User: The target is a HicB family antitoxin from a Macrococcus toxin-antitoxin system: MMNNLEYYMSLDYTMNIRTDTDFDQSKYFIATFVELEGLEGTGNTIEAAINDLNDAKENWFKVNIDLNRNIPEPHTSIKNNPTKLTVRLPYTLNQQIEDYMNYEGISKNNAINSLISSGLIREASKRYGISAH

The starting binder is a nanobody: QVQLVESGGGLVQPGGSLRLSCAASGFTLSDYYASWVRQAPGEGFEWVSSITPDGAVLDGDSAKGRFTTSRDDAKNTLYLQMSNLQPEDTGVYYCATSRTFRRSGGFDSWGQGTQVTVSS

Predicted complex (target, then binder):
């Protein structure tokens, strides 16, 4: 799978640190990633808890990748993903897009992006082409 | 009423093998992360391995290549098959449960431990 261990280990997850008390009344630190529910690192210092969390994260990713589970990505990573939009297409426009798909031999997603890009270029040319002339 | 009881420890020579068991009662073991944690004399706790509720195993560095963790849901029992034991594996082995994956601290339940001694 293209999203392997190295990919997820490179992502910048949001860390949270808190304290808690163990059954023997000793205090310790808990480090978590906000986006990765169920994963915790612990230690007697903040540094130890962070180190434990990072080691535990690697083990956690390996298991979830092996089980083909969805691994959440950081909130900042979501901003870098392609935008997904849902639009309602009139019947005839959808037919024209499908004709274009078949003529070009490309996917509907690629056809839509290509046509939008062409339209944006055409709009820019109208504005600046008039100015140049 | 929740109880974890470890067994199977003992004295072995270097290179030997042991199988540890942890019998759970009063709750369903597969509802939890179940972990093996060990403590050498005069040392802190070291995470050995965990098994997820759905049966996936996470191994610590000490377990890789030598220890196999498993769970028998019908017997409500966690196992640790240890092979190629070395003196640094000496310690008390505990089973512990938690609602999250943790390697230390804040476990919901602990057993009493079973002693493993590796000595010539």
């Amino acid at each position: 799978m293209m999203n392997n261990l190295e990919y997820y280990m490179s992502l910048d997850y949001t860390m949270n640190i808190r304290t808690d008390t163990d059954f023997d009344q000793s205090k310790y630190f808990i480090a978590t990633f906000v986006e990765l529910e169920g994963l915790e690192g612990t230690g007697n210092t903040i540094e130890a808890a962070i180190n434990d969390l990072n080691d535990a994260k690697e083990n956690w990713f390996k298991v979830n990748i092996d089980l083909n589970r969805n691994i959440p990505e950081p909130h900042t990573s979501i901003k870098n993903n392609p935008t997904k939009l849902t639009v309602r297409l009139p019947y005839t426009l959808n037919q024209q897009i499908e004709d274009y798909m078949n003529y070009e031999g490309i996917s509907k997603n690629n056809a839509i992006n290509s046509l939008i890009s062409s339209g944006l270029i055409r709009e820019a040319s109208k504005r600046y082409g008039i100015s140049a002339h | 009423q929740v109880q974890l009881v470890e067994s199977g420890g003992g004295l072995v020579q270097p290179g030997g093998s042991l199988r540890l068991s942890c019998a759970a009662s009063g709750f369903t073991l597969s509802d939890y992360y179940a972990s093996w944690v060990r403590q050498a004399p005069g040392e802190g706790f070291e995470w050995v391995s965990s098994i997820t509720p759905d049966g996936a195993v996470l191994d610590g560095d000490s377990a890789k290549g030598r220890f196999t963790t498993s769970r028998d849901d019908a017997k409500n029992t966690l196992y640790l098959q240890m092979s190629n034991l070395q003196p640094e594996d000496t310690g008390v082995y505990y089973c512990a449960t938690s609602r999250t994956f943790r390697r230390s601290g804040g476990f919901d339940s602990w057993g009493q431990g079973t002693q493993v001694t590796v000595s010539s």

Where does it sit?

Expert: All structures and binding effects here are predictions, and none of these nanobodies has been made or tested. Numbering is sequential along each chain, without an antibody scheme.

The nanobody's CDR3 loop lies along target G38 to T42, between the strand carrying Y28 and the helix carrying D52, D55, A56, N59 and W60. CDR2 meets target N59, V63 and R69. From the framework, W47 rests against target N59 and W110 against target F23.

User: The starting design is our incumbent, the best so far. What does F to G at position 101 do?

Expert: It is predicted to impair binding severely. In CDR3, F101 nestles among target L39, A56, N59 and W60, while its backbone hydrogen-bonds to the backbone of target G38 and E40. The glycine variant cannot be placed reliably on the target. Glycine could still make those backbone bonds, so the likely loss is the ring, which covers a largely nonpolar patch and may steady the loop.

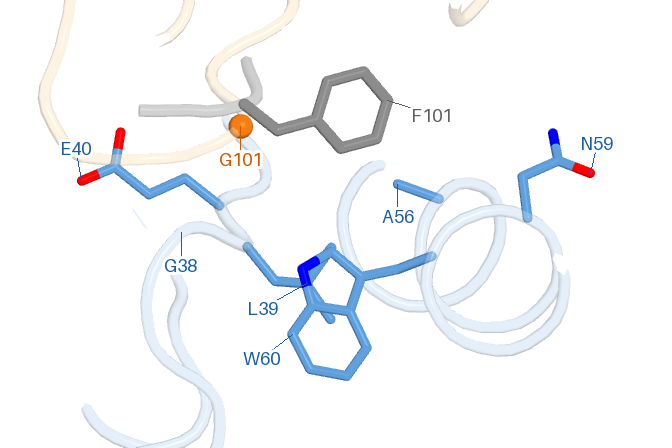
F to G at position 101, with the old side chain gray, the new residue orange, and target G38, L39, E40, A56, N59 and W60 blue. Each close-up shows one of several predicted models, with close polar atoms joined by dashes; the text counts only contacts that most of the models share.

User: And T to Y at position 100?

Expert: This too is predicted to impair binding greatly. Binder T100, in CDR3, lies against target G38 and E40 and hydrogen-bonds to E40. With tyrosine, no dependable arrangement emerges. The loop runs close to the target backbone here, so a large ring probably lacks room.

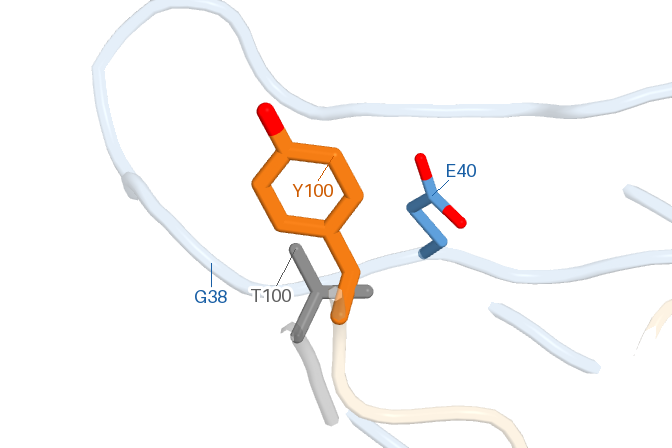
T to Y at position 100, beside target G38 and E40.

User: What about A to Y at position 56 together with T to Y at position 100?

Expert: The pair is predicted to impair binding sharply. The binder's A56, in CDR2, only grazes target V63 and L67, whereas T100 sits against target G38 and E40. The variant's placement is too uncertain to show new contacts. Tyrosine at 100 is already damaging alone, so the effect at 56 cannot be read.

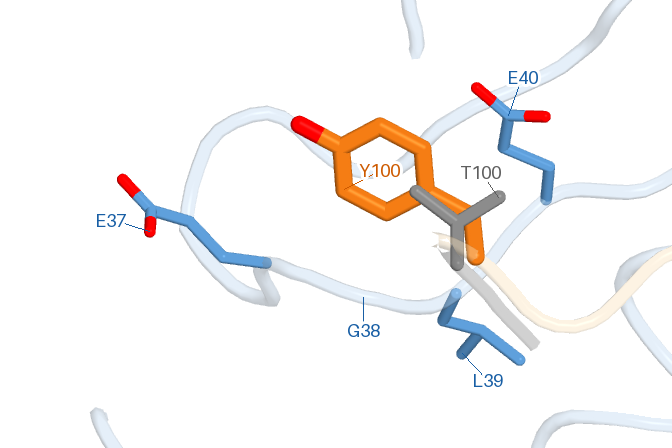
T to Y at position 100, with target E37, G38, L39 and E40.

User: How does R to Y at position 103 fare?

Expert: It is predicted to impair binding by a wide margin. R103 in CDR3 forms salt bridges with target D52 and D55 and leans on target A56. The variant has no trustworthy bound position, plausibly because neutral tyrosine cannot pair with that acidic face of the helix as arginine does.

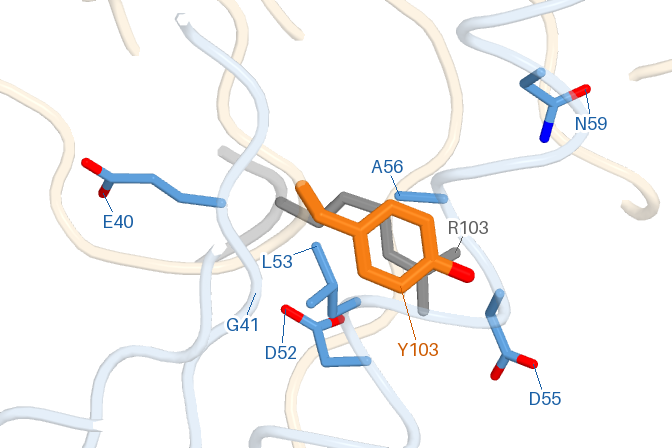
R to Y at position 103, near target E40, D52, D55, A56 and N59.

User: And R to E at position 103?

Expert: Glutamate is also predicted to impair binding heavily, and the complex is again uncertain. It removes the positive partner of target D52 and D55 and would bring a negative charge toward them. Both variants at 103 suggest that the salt bridges matter.

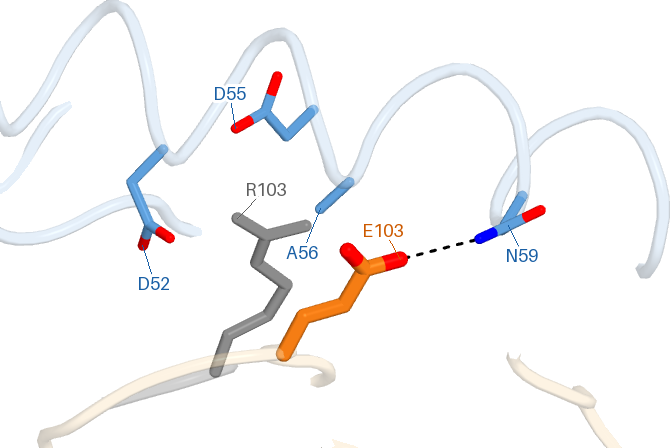
R to E at position 103, with target D52, D55, A56 and N59.

User: What happens with G to A at position 106?

Expert: The substitution is predicted to impair binding. G106 in CDR3 just brushes target D22 and Y28. Alanine gains a backbone hydrogen bond to Y28, but binder R103 loses contact with target A56, and binder S104 loses its backbone hydrogen bond to target T42. Even a methyl group seems to shift the rest of the loop.

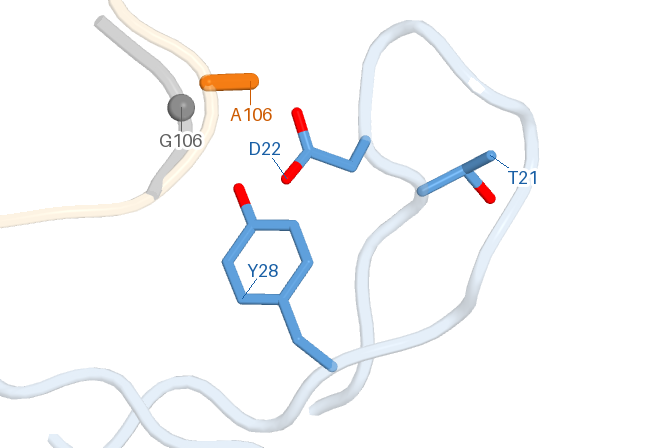
G to A at position 106, beside target T21, D22 and Y28.

User: And G to I at position 106?

Expert: Isoleucine is predicted to impair binding severely. Glycine's light touch on target D22 and Y28 gives way to a complex that cannot be modelled with confidence. A branched side chain may prevent a backbone shape or close approach that glycine allows.

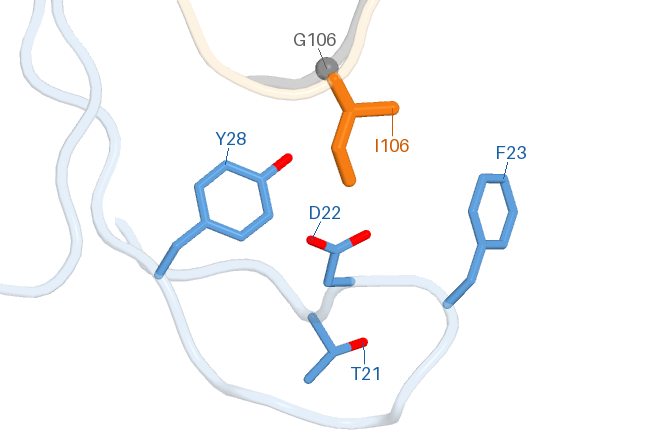
G to I at position 106, with target T21, D22, F23 and Y28.

User: What about L to I at position 58 with D to E at position 59?

Expert: Together they are predicted to improve binding, and this variant becomes the incumbent. Both lie in CDR2. Binder I58 rests against target N59 and V63 as leucine does, and binder E59, like the aspartate, only skims target N59. The contacts do not explain the gain, and neither substitution can be credited alone.

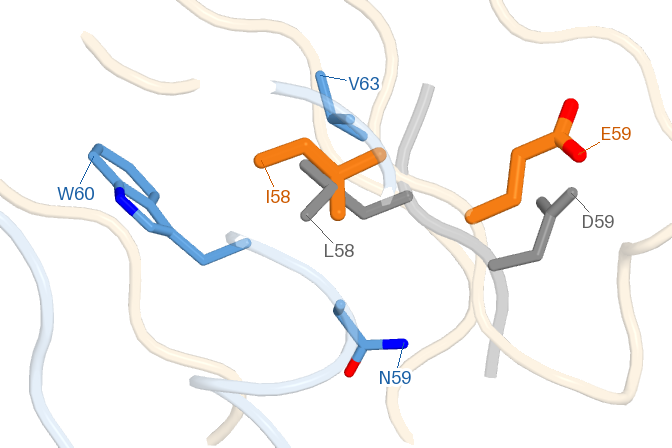
L to I at position 58 and D to E at position 59, near target N59, W60 and V63.

User: With those carried forward, what do R to S at position 102 and S to T at position 104 do?

Expert: They are predicted to impair binding greatly. In CDR3, R102 lies along target E40, forms a salt bridge with it and hydrogen-bonds to target Y28, although it is also near the positive target R18. Binder S104 hydrogen-bonds to target T42 through backbone and side chain. The variant finds no reliable placement. Serine lacks arginine's reach and charge, and threonine's extra methyl might crowd T42, but the effects cannot be separated.

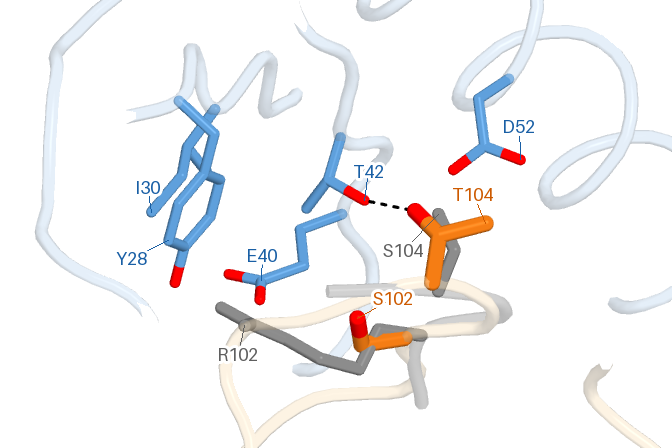
R to S at position 102 and S to T at position 104, with target Y28, I30, E40, T42 and D52.

User: How about G to S at position 105?

Expert: Serine is predicted to impair binding. G105 in CDR3 makes only glancing contact with target D22, Y28 and T42, while serine settles against Y28 and T42. Closer contact need not help: a small polar group may give up water there without covering much nonpolar surface in return.

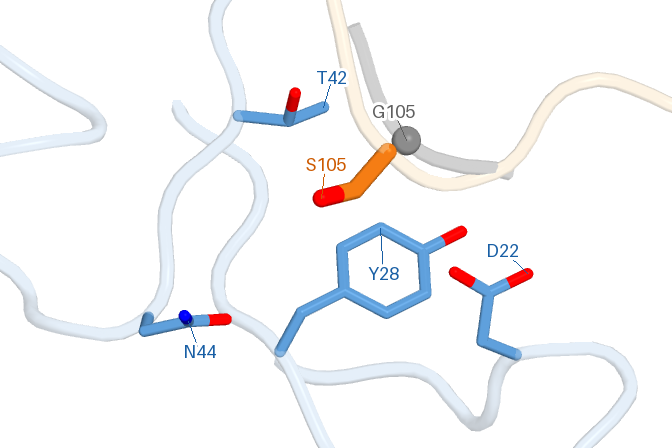
G to S at position 105, beside target D22, Y28, T42 and N44.

User: And G to L at position 106?

Expert: This variant is predicted to impair binding sharply. Where glycine skims target D22 and Y28, leucine reaches target F23. Meanwhile binder W47 loses contact with target N59, and binder R102 loses its hydrogen bond to target Y28. Binder K64 also moves away from the like-charged target K62. Such distant changes suggest that the whole nanobody shifts to accommodate leucine.

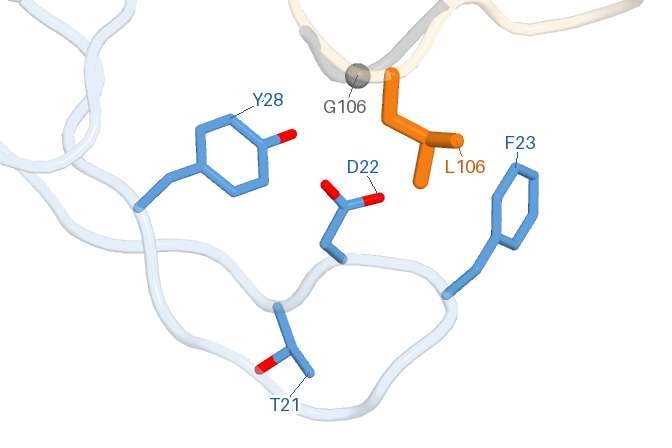
G to L at position 106, with target T21, D22, F23 and Y28.

User: What about G to S at position 106?

Expert: It is predicted to impair binding heavily as well. Serine presses against target D22 and Y28, which glycine only brushes, and no loss elsewhere explains the result. Small, large, polar and nonpolar replacements all fare worse, so the loop probably relies on glycine's backbone freedom or lack of bulk.

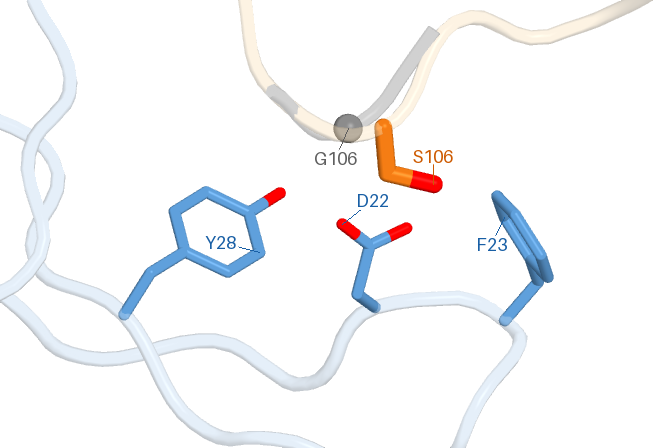
G to S at position 106, near target D22, F23 and Y28.

User: And G to L at position 105?

Expert: Leucine is predicted to improve binding, and it joins I58 and E59 in the incumbent. In place of glycine's faint contacts, it lies against target Y28, T42 and G43. Unlike serine, it offers a sizeable hydrophobic surface, which probably suits the tyrosine ring and threonine methyl. The close approach of binder K64 to target K62 also disappears, possibly easing repulsion.

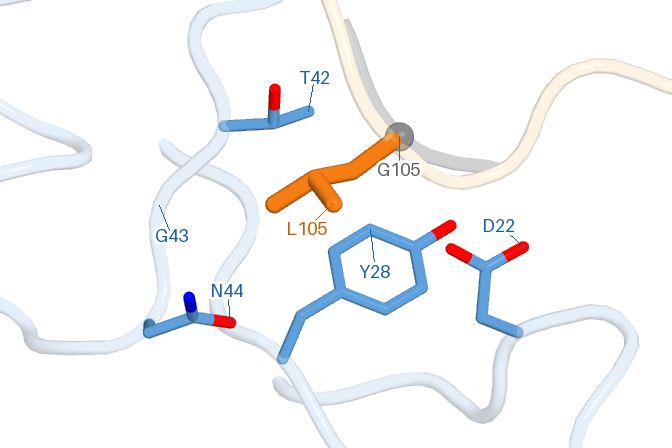
G to L at position 105, with target D22, Y28, T42, G43 and N44.

User: On that incumbent, what does T to A at position 100 do?

Expert: It is predicted to improve binding, so A100 is carried forward. Alanine keeps the contact with target G38 and E40 but gives up the hydrogen bond to E40, and binder K64 returns to the vicinity of target K62. That hydrogen bond therefore appears dispensable. A smaller side chain may let the loop seat more comfortably, though the contacts do not show this directly.

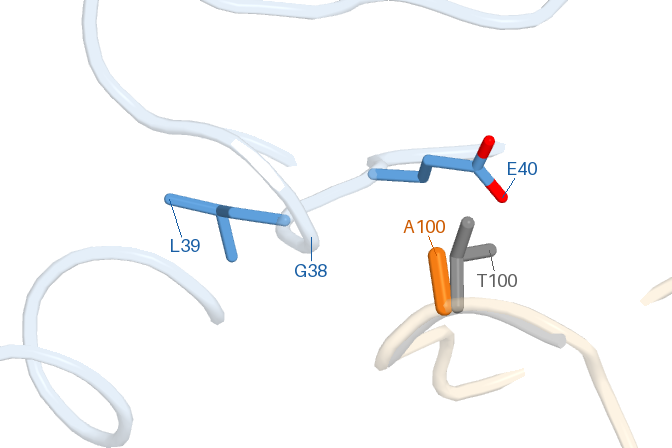
T to A at position 100, beside target G38, L39 and E40.

User: And A to I at position 100?

Expert: Isoleucine is predicted to impair binding greatly. Alanine fits against target G38 and E40, whereas this variant has no dependable bound arrangement. Taken with tyrosine and threonine, it points to a tight space that favors a small residue.

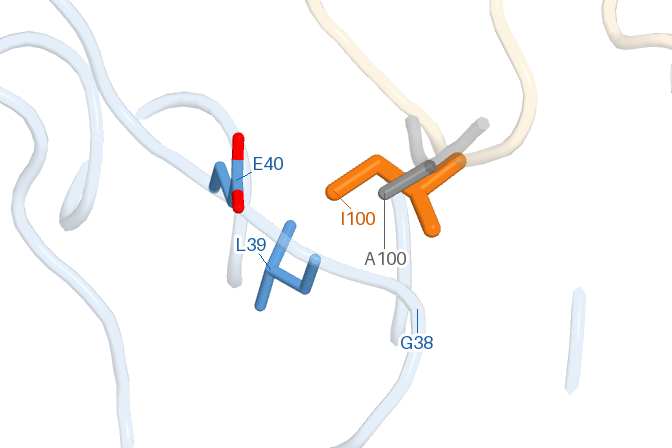
A to I at position 100, with target G38, L39 and E40.

User: What about F to L at position 101?

Expert: That is predicted to impair binding severely. Phenylalanine spans target L39, A56, N59 and W60, and with leucine the nanobody's position becomes uncertain. Hydrophobic character alone seems insufficient. The ring's size and flat shape may be needed to fill the site and align the backbone with target G38 and E40.

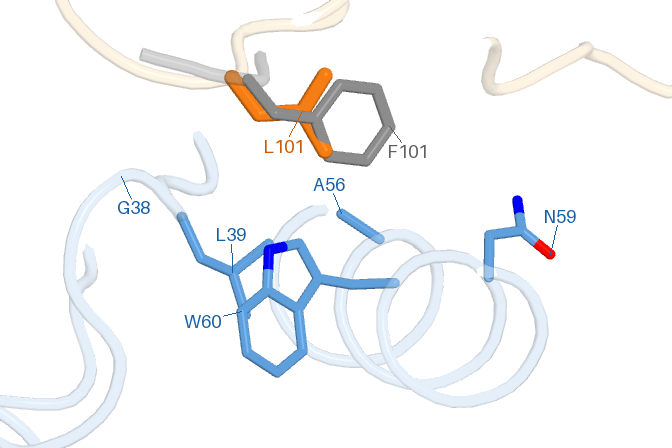
F to L at position 101, among target G38, L39, A56, N59 and W60.

User: Which design is best overall?

Expert: The incumbent, with this sequence: QVQLVESGGGLVQPGGSLRLSCAASGFTLSDYYASWVRQAPGEGFEWVSSITPDGAVIEGDSAKGRFTTSRDDAKNTLYLQMSNLQPEDTGVYYCATSRAFRRSLGFDSWGQGTQVTVSS

It carries L to I at position 58, D to E at position 59, T to A at position 100 and G to L at position 105. It is predicted to bind far better than the starting design, and its interface is modelled with confidence.

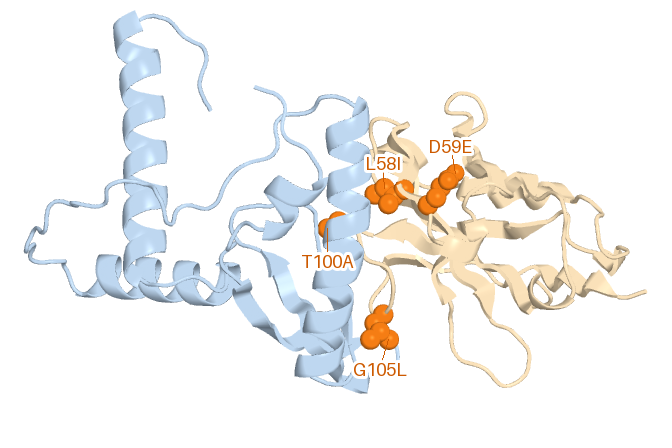
The whole final complex, with the target pale blue, the binder pale orange and the side chains that differ from the start as orange spheres.

User: So what does this target want from a binder?

Expert: The predictions favor an interface carried by CDR3: a small residue at 100 against target G38 and E40, phenylalanine at 101 between target L39 and the helix, and arginine at 103 facing target D52 and D55. They favor hydrophobic leucine at 105 over target Y28 and T42, and glycine at 106, which in the final model makes a backbone hydrogen bond to target D22.

Binder R102 and S104, partners of target E40, Y28 and T42, look worth keeping, though they are only changed together. Binder I58 and E59 are likewise favored as a pair. Binder W47 and W110, and the salt bridge from binder D54 to target R69, persist but are never varied.

The predictions argue against bulk at 100, losing the ring at 101 or the positive charge at 103, serine at 105, and adding a side chain at 106.